# A minibinder for the phenylalanyl-tRNA synthetase alpha chain

The target is the phenylalanyl-tRNA synthetase alpha chain from Amycolatopsis.

Target sequence: MSALPPVRRDLSIAVAAEDRAEDLGDRVRTALGEDADLVESVEIRHETPCAQLPQQALARLGAERHQKNLLVRLVLRPLDRTLSDAEANVLRDRAYAALHQGTEHQWSGSQPPQRKRGEAPGSRDSGFR

Starting binder sequence: DERRFLEELLRIIRPIQRVIERIEETGRVTEEDISKLRDLQEQLLELLEKYGGEEGERSEVVAVVAFFLLIVQEFIAEYEEENEEEEEED

Predicted complex (target, then binder):
Amino acid sequence: MSALPPVRRDLSIAVAAEDRAEDLGDRVRTALGEDADLVESVEIRHETPCAQLPQQALARLGAERHQKNLLVRLVLRPLDRTLSDAEANVLRDRAYAALHQGTEHQWSGSQPPQRKRGEAPGSRDSGFR
Amino acid sequence: DERRFLEELLRIIRPIQRVIERIEETGRVTEEDISKLRDLQEQLLELLEKYGGEEGERSEVVAVVAFFLLIVQEFIAEYEEENEEEEEED
């Protein structure tokens, strides 16, 4: 339909171990409502059972061992005009909220203040050693 | 081969660390930094496909790569958030 370039947003999330790409796509489209038609695809690029992750990774996600970590690519295809980065980020934020089951937010967005990225600019290097 | 994996992993991790260190020292994330991190993320995914994903060999391999995938994505997502406004003309 559209020859406009797609916009891609990757999300690192925690989800239930049994969730599949189709389940994720359904959740994203439901959450986006009228904007669901912009979603060309929701692709799993990588998945790792949380039980196999180091504790530092679980803490960053706010995830539990029975869950799994996914790197998901959200591909947004504009219909009649280019999506701005701000528009894409609104859609990304809504998708993230609908998908992520961990208790920690992965970037400094408009998240309610009940949680914190305690790994602010320096705290993430504890695993570099 | 275990040694070959480690050599390939280090070739990806070291540049990741340098970009992160530069970002932490300067307090700024540039488009060039993000382009490098996106490219290195792809290399991590390729490495996992080669040594971990299809063979399922070592949970340690998967854990290390998955951890770095998470770290890199945090930087990318933060950059995307910081550069969302003003129509891309910035």

Every structure and outcome here is a computational prediction, untested by experiment.

## Helices 2 and 3 against the target

Our first variant makes L45I/E74L in the starting design, which serves as the template. Binder L45, on helix 2, rests against target R45, H46 and L71, while binder E74, on helix 3, forms a salt bridge with target R60. In the model, do these substitutions tighten or loosen the complex?

They loosen it greatly. I45 reaches only target R45, and L74 touches target R60 and Q106 but offers no opposite charge. Poorer packing and the missing salt bridge are both plausible causes.

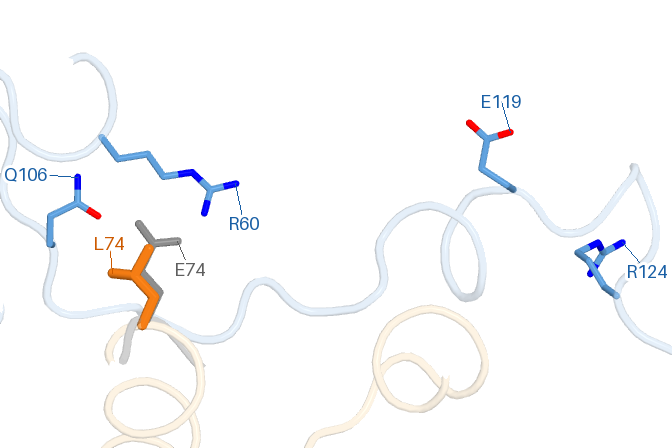
E74L near target R60 and Q106, with the old side chain gray, the new one orange and target residues blue. In every panel, a dashed line is a polar contact in that particular model; the description keeps to bonds found in a majority of the models.

Now take L45G/F75Y, which removes that same leucine side chain and alters binder F75, a residue with no steady target contact. Is predicted binding lost?

Yes, it declines. G45 only grazes target R45 and L71, the binder shifts, and its E81 loses a salt bridge to target R92. Glycine probably leaves a gap, and it also tends to destabilize helices.

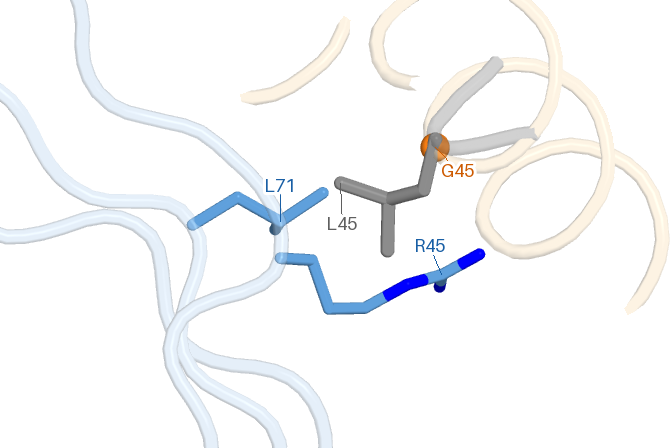
L45G beside target R45 and L71, with the old binder laid onto the new pose.

On helix 3, binder A66 sits against target T48, and binder E78 hydrogen-bonds to target S108, including its backbone. Is the A66N/E78D variant expected to outperform the template at binding?

No, it underperforms badly. The model cannot place the binder reliably, so no contacts explain the result. Asparagine may fit poorly where alanine sat, or aspartate may be too short to reach target S108.

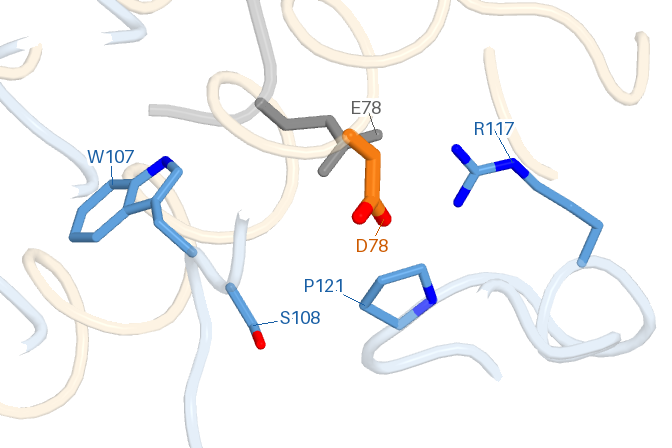
E78D with target W107, S108, R117 and P121.

L70S/E78D/E88Q shortens binder E78 again. It also replaces L70, which nestles among target A57, R60 and L61, and E88, a tail residue with no stable partner. Where does this variant stand relative to the template in predicted binding?

Far behind, with no dependable arrangement of the two chains. Small, polar serine would give up leucine's hydrophobic contacts, although E78D remains a suspect too.

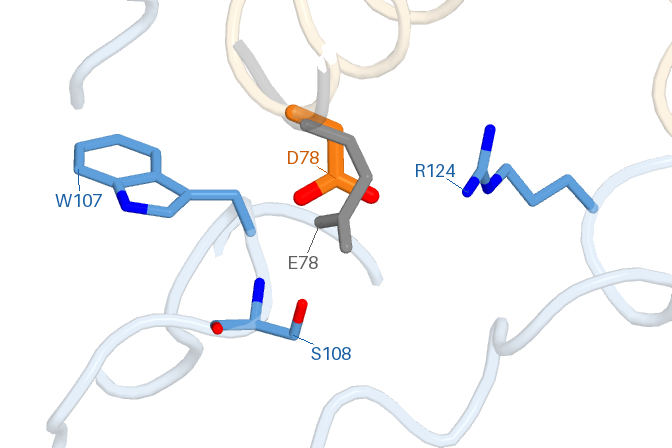
E78D near target W107 and S108, with the variant laid onto the earlier design's pose.

Consider L69P/F75H/E80T. Binder L69 touches target H46, and F75 has no regular contact. Binder E80 forms salt bridges with target R9 and R92, and its backbone hydrogen-bonds to target N89. Do these substitutions weaken modelled binding?

Yes, severely, and the binder's position becomes uncertain. Proline within helix 3 would interrupt the backbone hydrogen bonds, and threonine cannot replace glutamate's charge. Either could be enough.

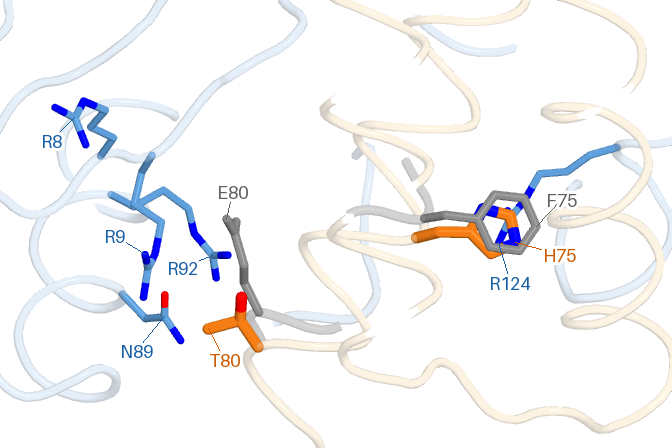
E80T and F75H near target R9, N89 and R92, with the variant laid onto the earlier design's pose.

## The middle of helix 3

F67Y/L70F/Q73M changes three closely spaced binder residues. F67 lies against target P54, Q56 and A57, and L70 against target A57, R60 and L61. Q73 hydrogen-bonds to the backbone of target D10 and touches target S12 and L71. Does the computed complex tighten or loosen?

It loosens considerably. Y67 keeps only target P54, F70 meets target S12, R60 and L61, and M73 lies along the target strand without the hydrogen bond. The binder shifts, and its A66, L69 and I71 lose their contacts. The bulkier side chains may displace the helix just as it loses a polar anchor.

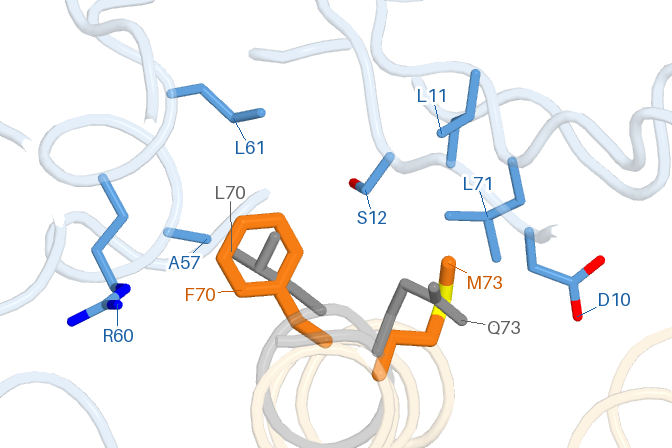
L70F and Q73M among target D10, L11, S12, A57, R60, L61 and L71.

In L48F/F67D/L69A, both binder leucines being replaced touch target H46, while F67 covers the patch around target P54. Is binding lost in the prediction?

Yes, it falls steeply, and no trustworthy complex emerges. A charged aspartate probably suits the target's proline and alanine poorly, but the changes beside target H46 could also contribute.

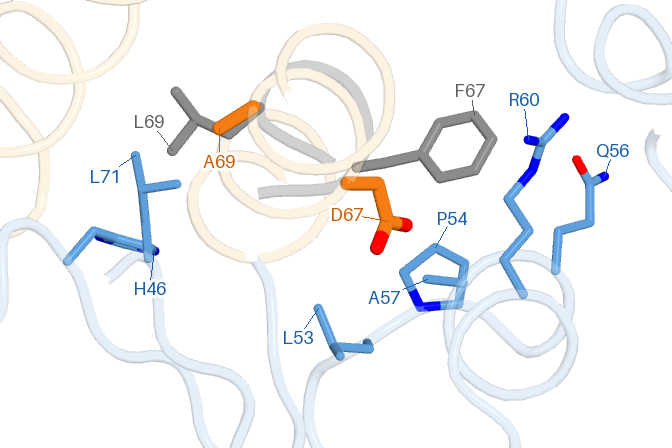
F67D and L69A near target H46, P54, Q56 and A57, with the variant laid onto the earlier design's pose.

## The ends of helix 3 and their neighbours

Next comes A66T/E81D/E84A. Binder A66 touches target T48. Binder E81 pairs with target R92 and leans on W107, close to the like charge of D93, while binder E84 contacts target A86 and N89. Does this variant outperform the template in predicted binding?

No, they perform alike, and the starting design stays. T66 hydrogen-bonds to target T48, D81 keeps the salt bridge and hydrogen-bonds to target N89 and W107, and A84 touches target D85 and A86. Contacts lost at binder L45, L69 and I71 may offset these gains.

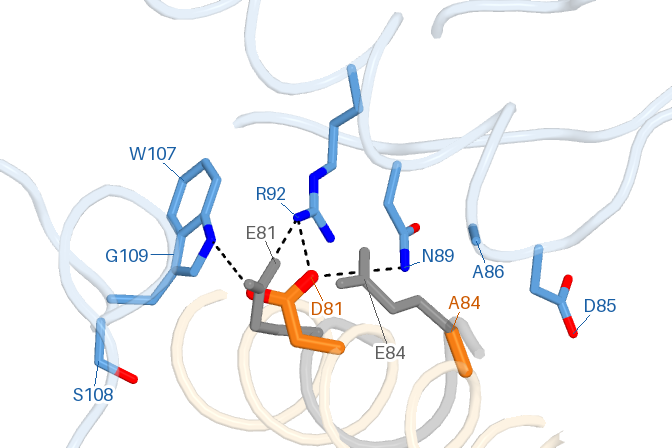
E81D and E84A with target D85, A86, N89, R92 and W107.

A77N/E81D repeats the shortening beside target R92. It also replaces binder A77, which touches target W107 and hydrogen-bonds through its backbone to target R92. Where would you place this variant's modelled binding relative to the template?

Ahead of it, so A77N/E81D becomes the template. N77 stays against target W107 and adds a hydrogen bond to the backbone of target D10. D81 keeps its salt bridge and hydrogen-bonds to target W107. The added link to the target strand is an attractive explanation, though neither substitution is tested alone.

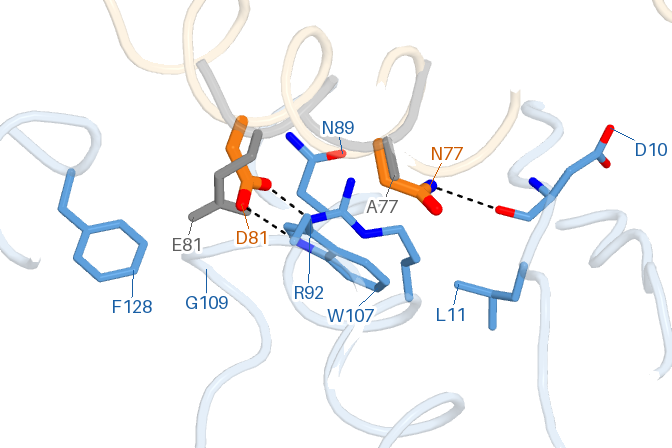
E81D and A77N with target D10, L11, N89, R92 and W107.

On this new template, binder A66 still touches target T48, and binder E80 touches target R9 and forms a salt bridge with R92. Does A66T/E80H weaken predicted binding?

Yes, by a wide margin. T66 again hydrogen-bonds to target T48, and H80 hydrogen-bonds to target R9 but loses the bridge to R92. Since A66T appeared earlier in a variant that held level, suspicion falls on removing the negative charge beside these target arginines.

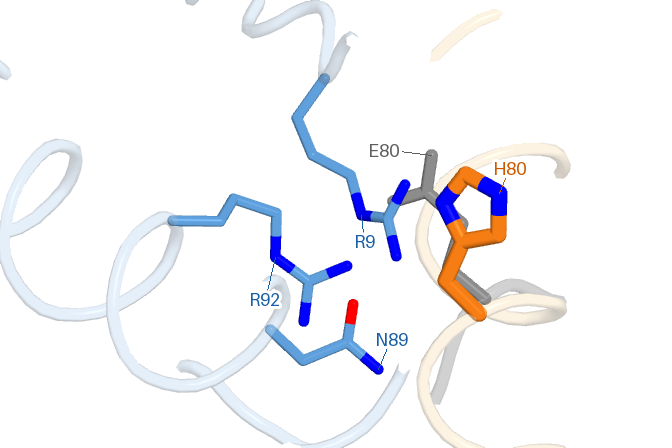
E80H beside target R9, N89 and R92.

L69Y/Q73R/E80Q alters the binder's leucine at target H46, its glutamine at the backbone of target D10, and its glutamate at target R92. In the model, does this tighten or loosen the complex?

It loosens it drastically, leaving no reliable binding position. Tyrosine and arginine may be too large for their sites, and glutamine preserves the shape of E80 without its charge.

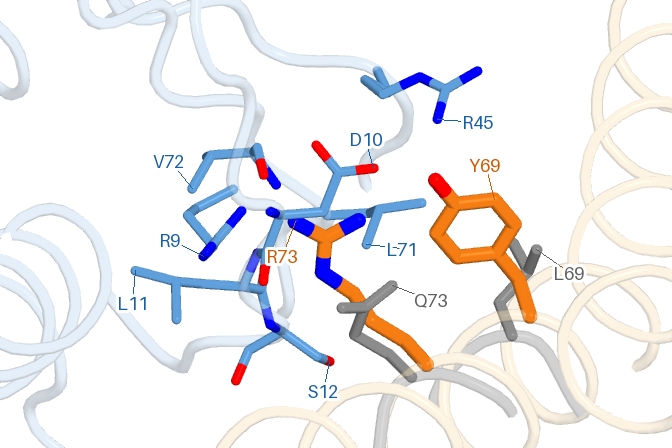
Q73R and L69Y near target D10, S12, R45 and L71, with the variant laid onto the earlier design's pose.

In the current template, binder L45 rests on target H46, and binder A66 on nearby target T48. Is computed binding lost with L45D/A66N?

Yes, it drops sharply. D45 hydrogen-bonds to target H46 and N66 to target T48, and the binder shifts. Polar groups must shed water to enter an interface, and these new bonds may not repay that cost.

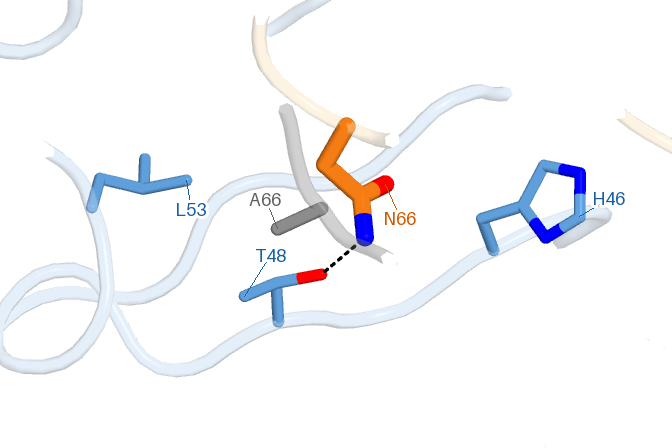
A66N with target H46, T48 and L53.

## The rim and the binder's tail

Now consider V65T/I71R/E84P. Binder V65 only brushes target H46, binder I71 lies against target R60, and binder E84, in the tail after helix 3, now touches target D85. Is this variant predicted to outperform the template at binding?

Yes, it does, and all three substitutions join the template. T65 remains marginal, R71 lies against target R60 despite their like charges, and P84 rests on target A86. Binder L45 regains target L71, and D81 settles against target W107. Proline may steady the start of the tail, but the contacts do not single out a cause.

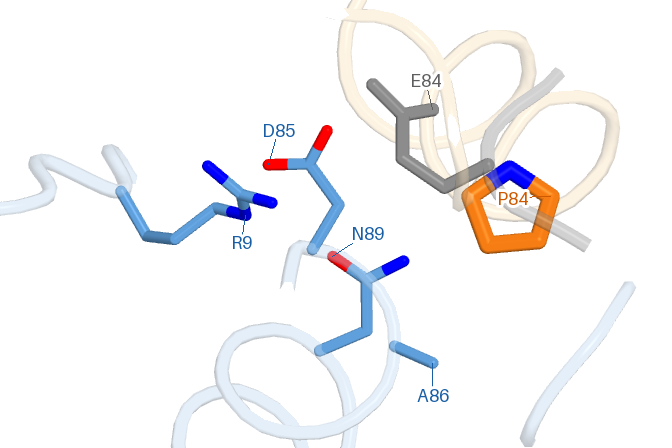
E84P near target R9, D85, A86 and N89.

Binder A63 touches target P54, while binder E78 lies against target W107 and hydrogen-bonds to S108. Where does A63G/E78R stand relative to the updated template in expected binding?

Level with it, so the template is kept. G63 and R78 make only glancing contact, while the backbones of binder E57 and S59 gain hydrogen bonds to target Q52. Those may compensate, or the bonds to target S108 may matter little.

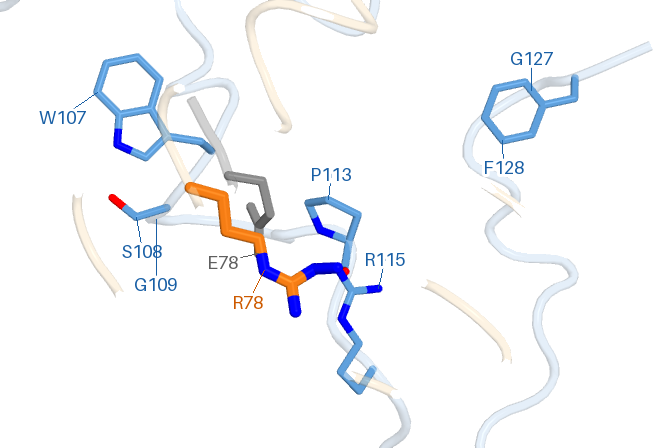
E78R with target W107, S108, G109 and F128.

E78R/E82I/P84A replaces that glutamate again, along with binder E82, which has no lasting contact, and P84, which sits on target A86. Does it weaken binding in the model?

No, binding looks about the same, and the template stays. R78 lies against target W107 and F128, I82 reaches target S126, and A84 touches target D85 and A86. Binder E80 also regains its salt bridge to target R9. In this combination, neither E78 nor P84 appears essential.

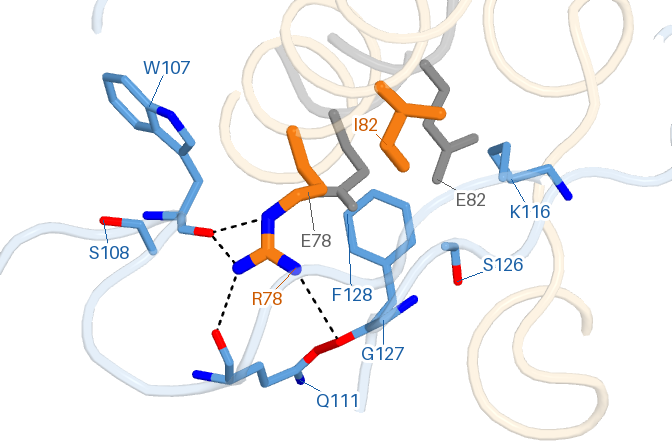
E78R and E82I with target W107, S108, S126 and F128.

E49R/E80H/N83R changes two binder residues without steady contacts, E49 and N83, together with E80, the partner of target R92. Does the modelled complex tighten or loosen?

It loosens. Neither new arginine finds a regular partner, and H80 touches target R9 and keeps its backbone bond to target N89 but lacks the salt bridge. The binder shifts, and its E42 loses a bridge to target R73. The missing acid is again a likely cause, perhaps compounded by adding positive charge near an arginine-rich surface.

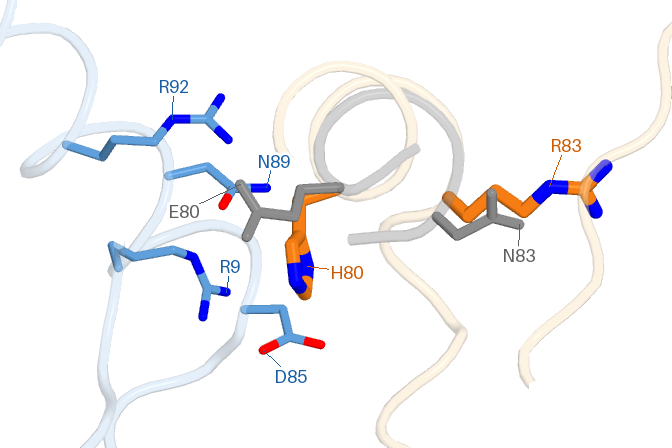
E80H and N83R with target R9, D85, N89 and R92.

## The whole interface

The best design carries V65T/I71R/A77N/E81D/E84P. It is predicted to bind far better than the starting design, and its interface is modelled with confidence.

Final binder sequence: DERRFLEELLRIIRPIQRVIERIEETGRVTEEDISKLRDLQEQLLELLEKYGGEEGERSEVVAVTAFFLLRVQEFINEYEDENPEEEEED

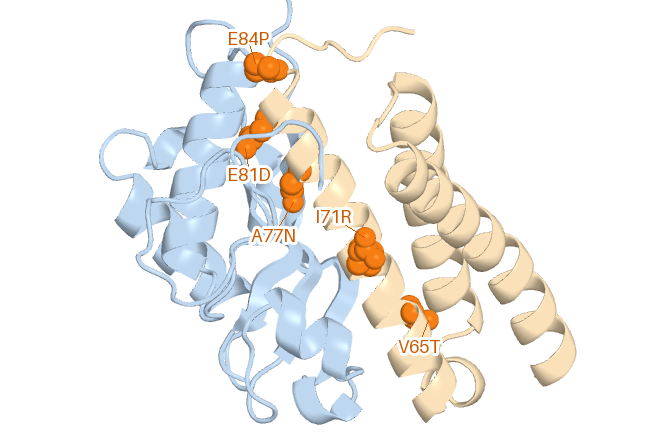
The final complex, with the target pale blue, the binder pale orange and the side chains that differ from the start as orange spheres.

So what does this target want? The predictions favor a hydrophobic centre: binder L45 against target R45, H46 and L71, binder L69 at target H46, F67 over target P54, and L70 among target A57, R60 and L61. Beside it, they favor amides at binder positions 73 and 77, both hydrogen-bonded to the backbone of target D10.

Around that centre, they favor acids facing the target's arginines: binder E42 with target R45 and R73, E74 with target R60, and E80 and D81 with target R92. E42 is never varied, whereas every variant that replaces E80 falls behind. There is more freedom at binder positions 71 and 78, which can accept arginine, and at 84, which accepts proline or alanine.

Because the substitutions always come in groups, the warnings are inferences. The predictions argue against replacing binder L45 or Q73, putting polar or bulkier residues at 67 and 70, placing proline within helix 3, and removing the charge at 74 or 80. Asparagine at 66 and aspartate at 78 also appear only in variants that fare poorly. Overall, the predictions favor new hydrogen bonds that leave the hydrophobic centre and its surrounding salt bridges largely in place.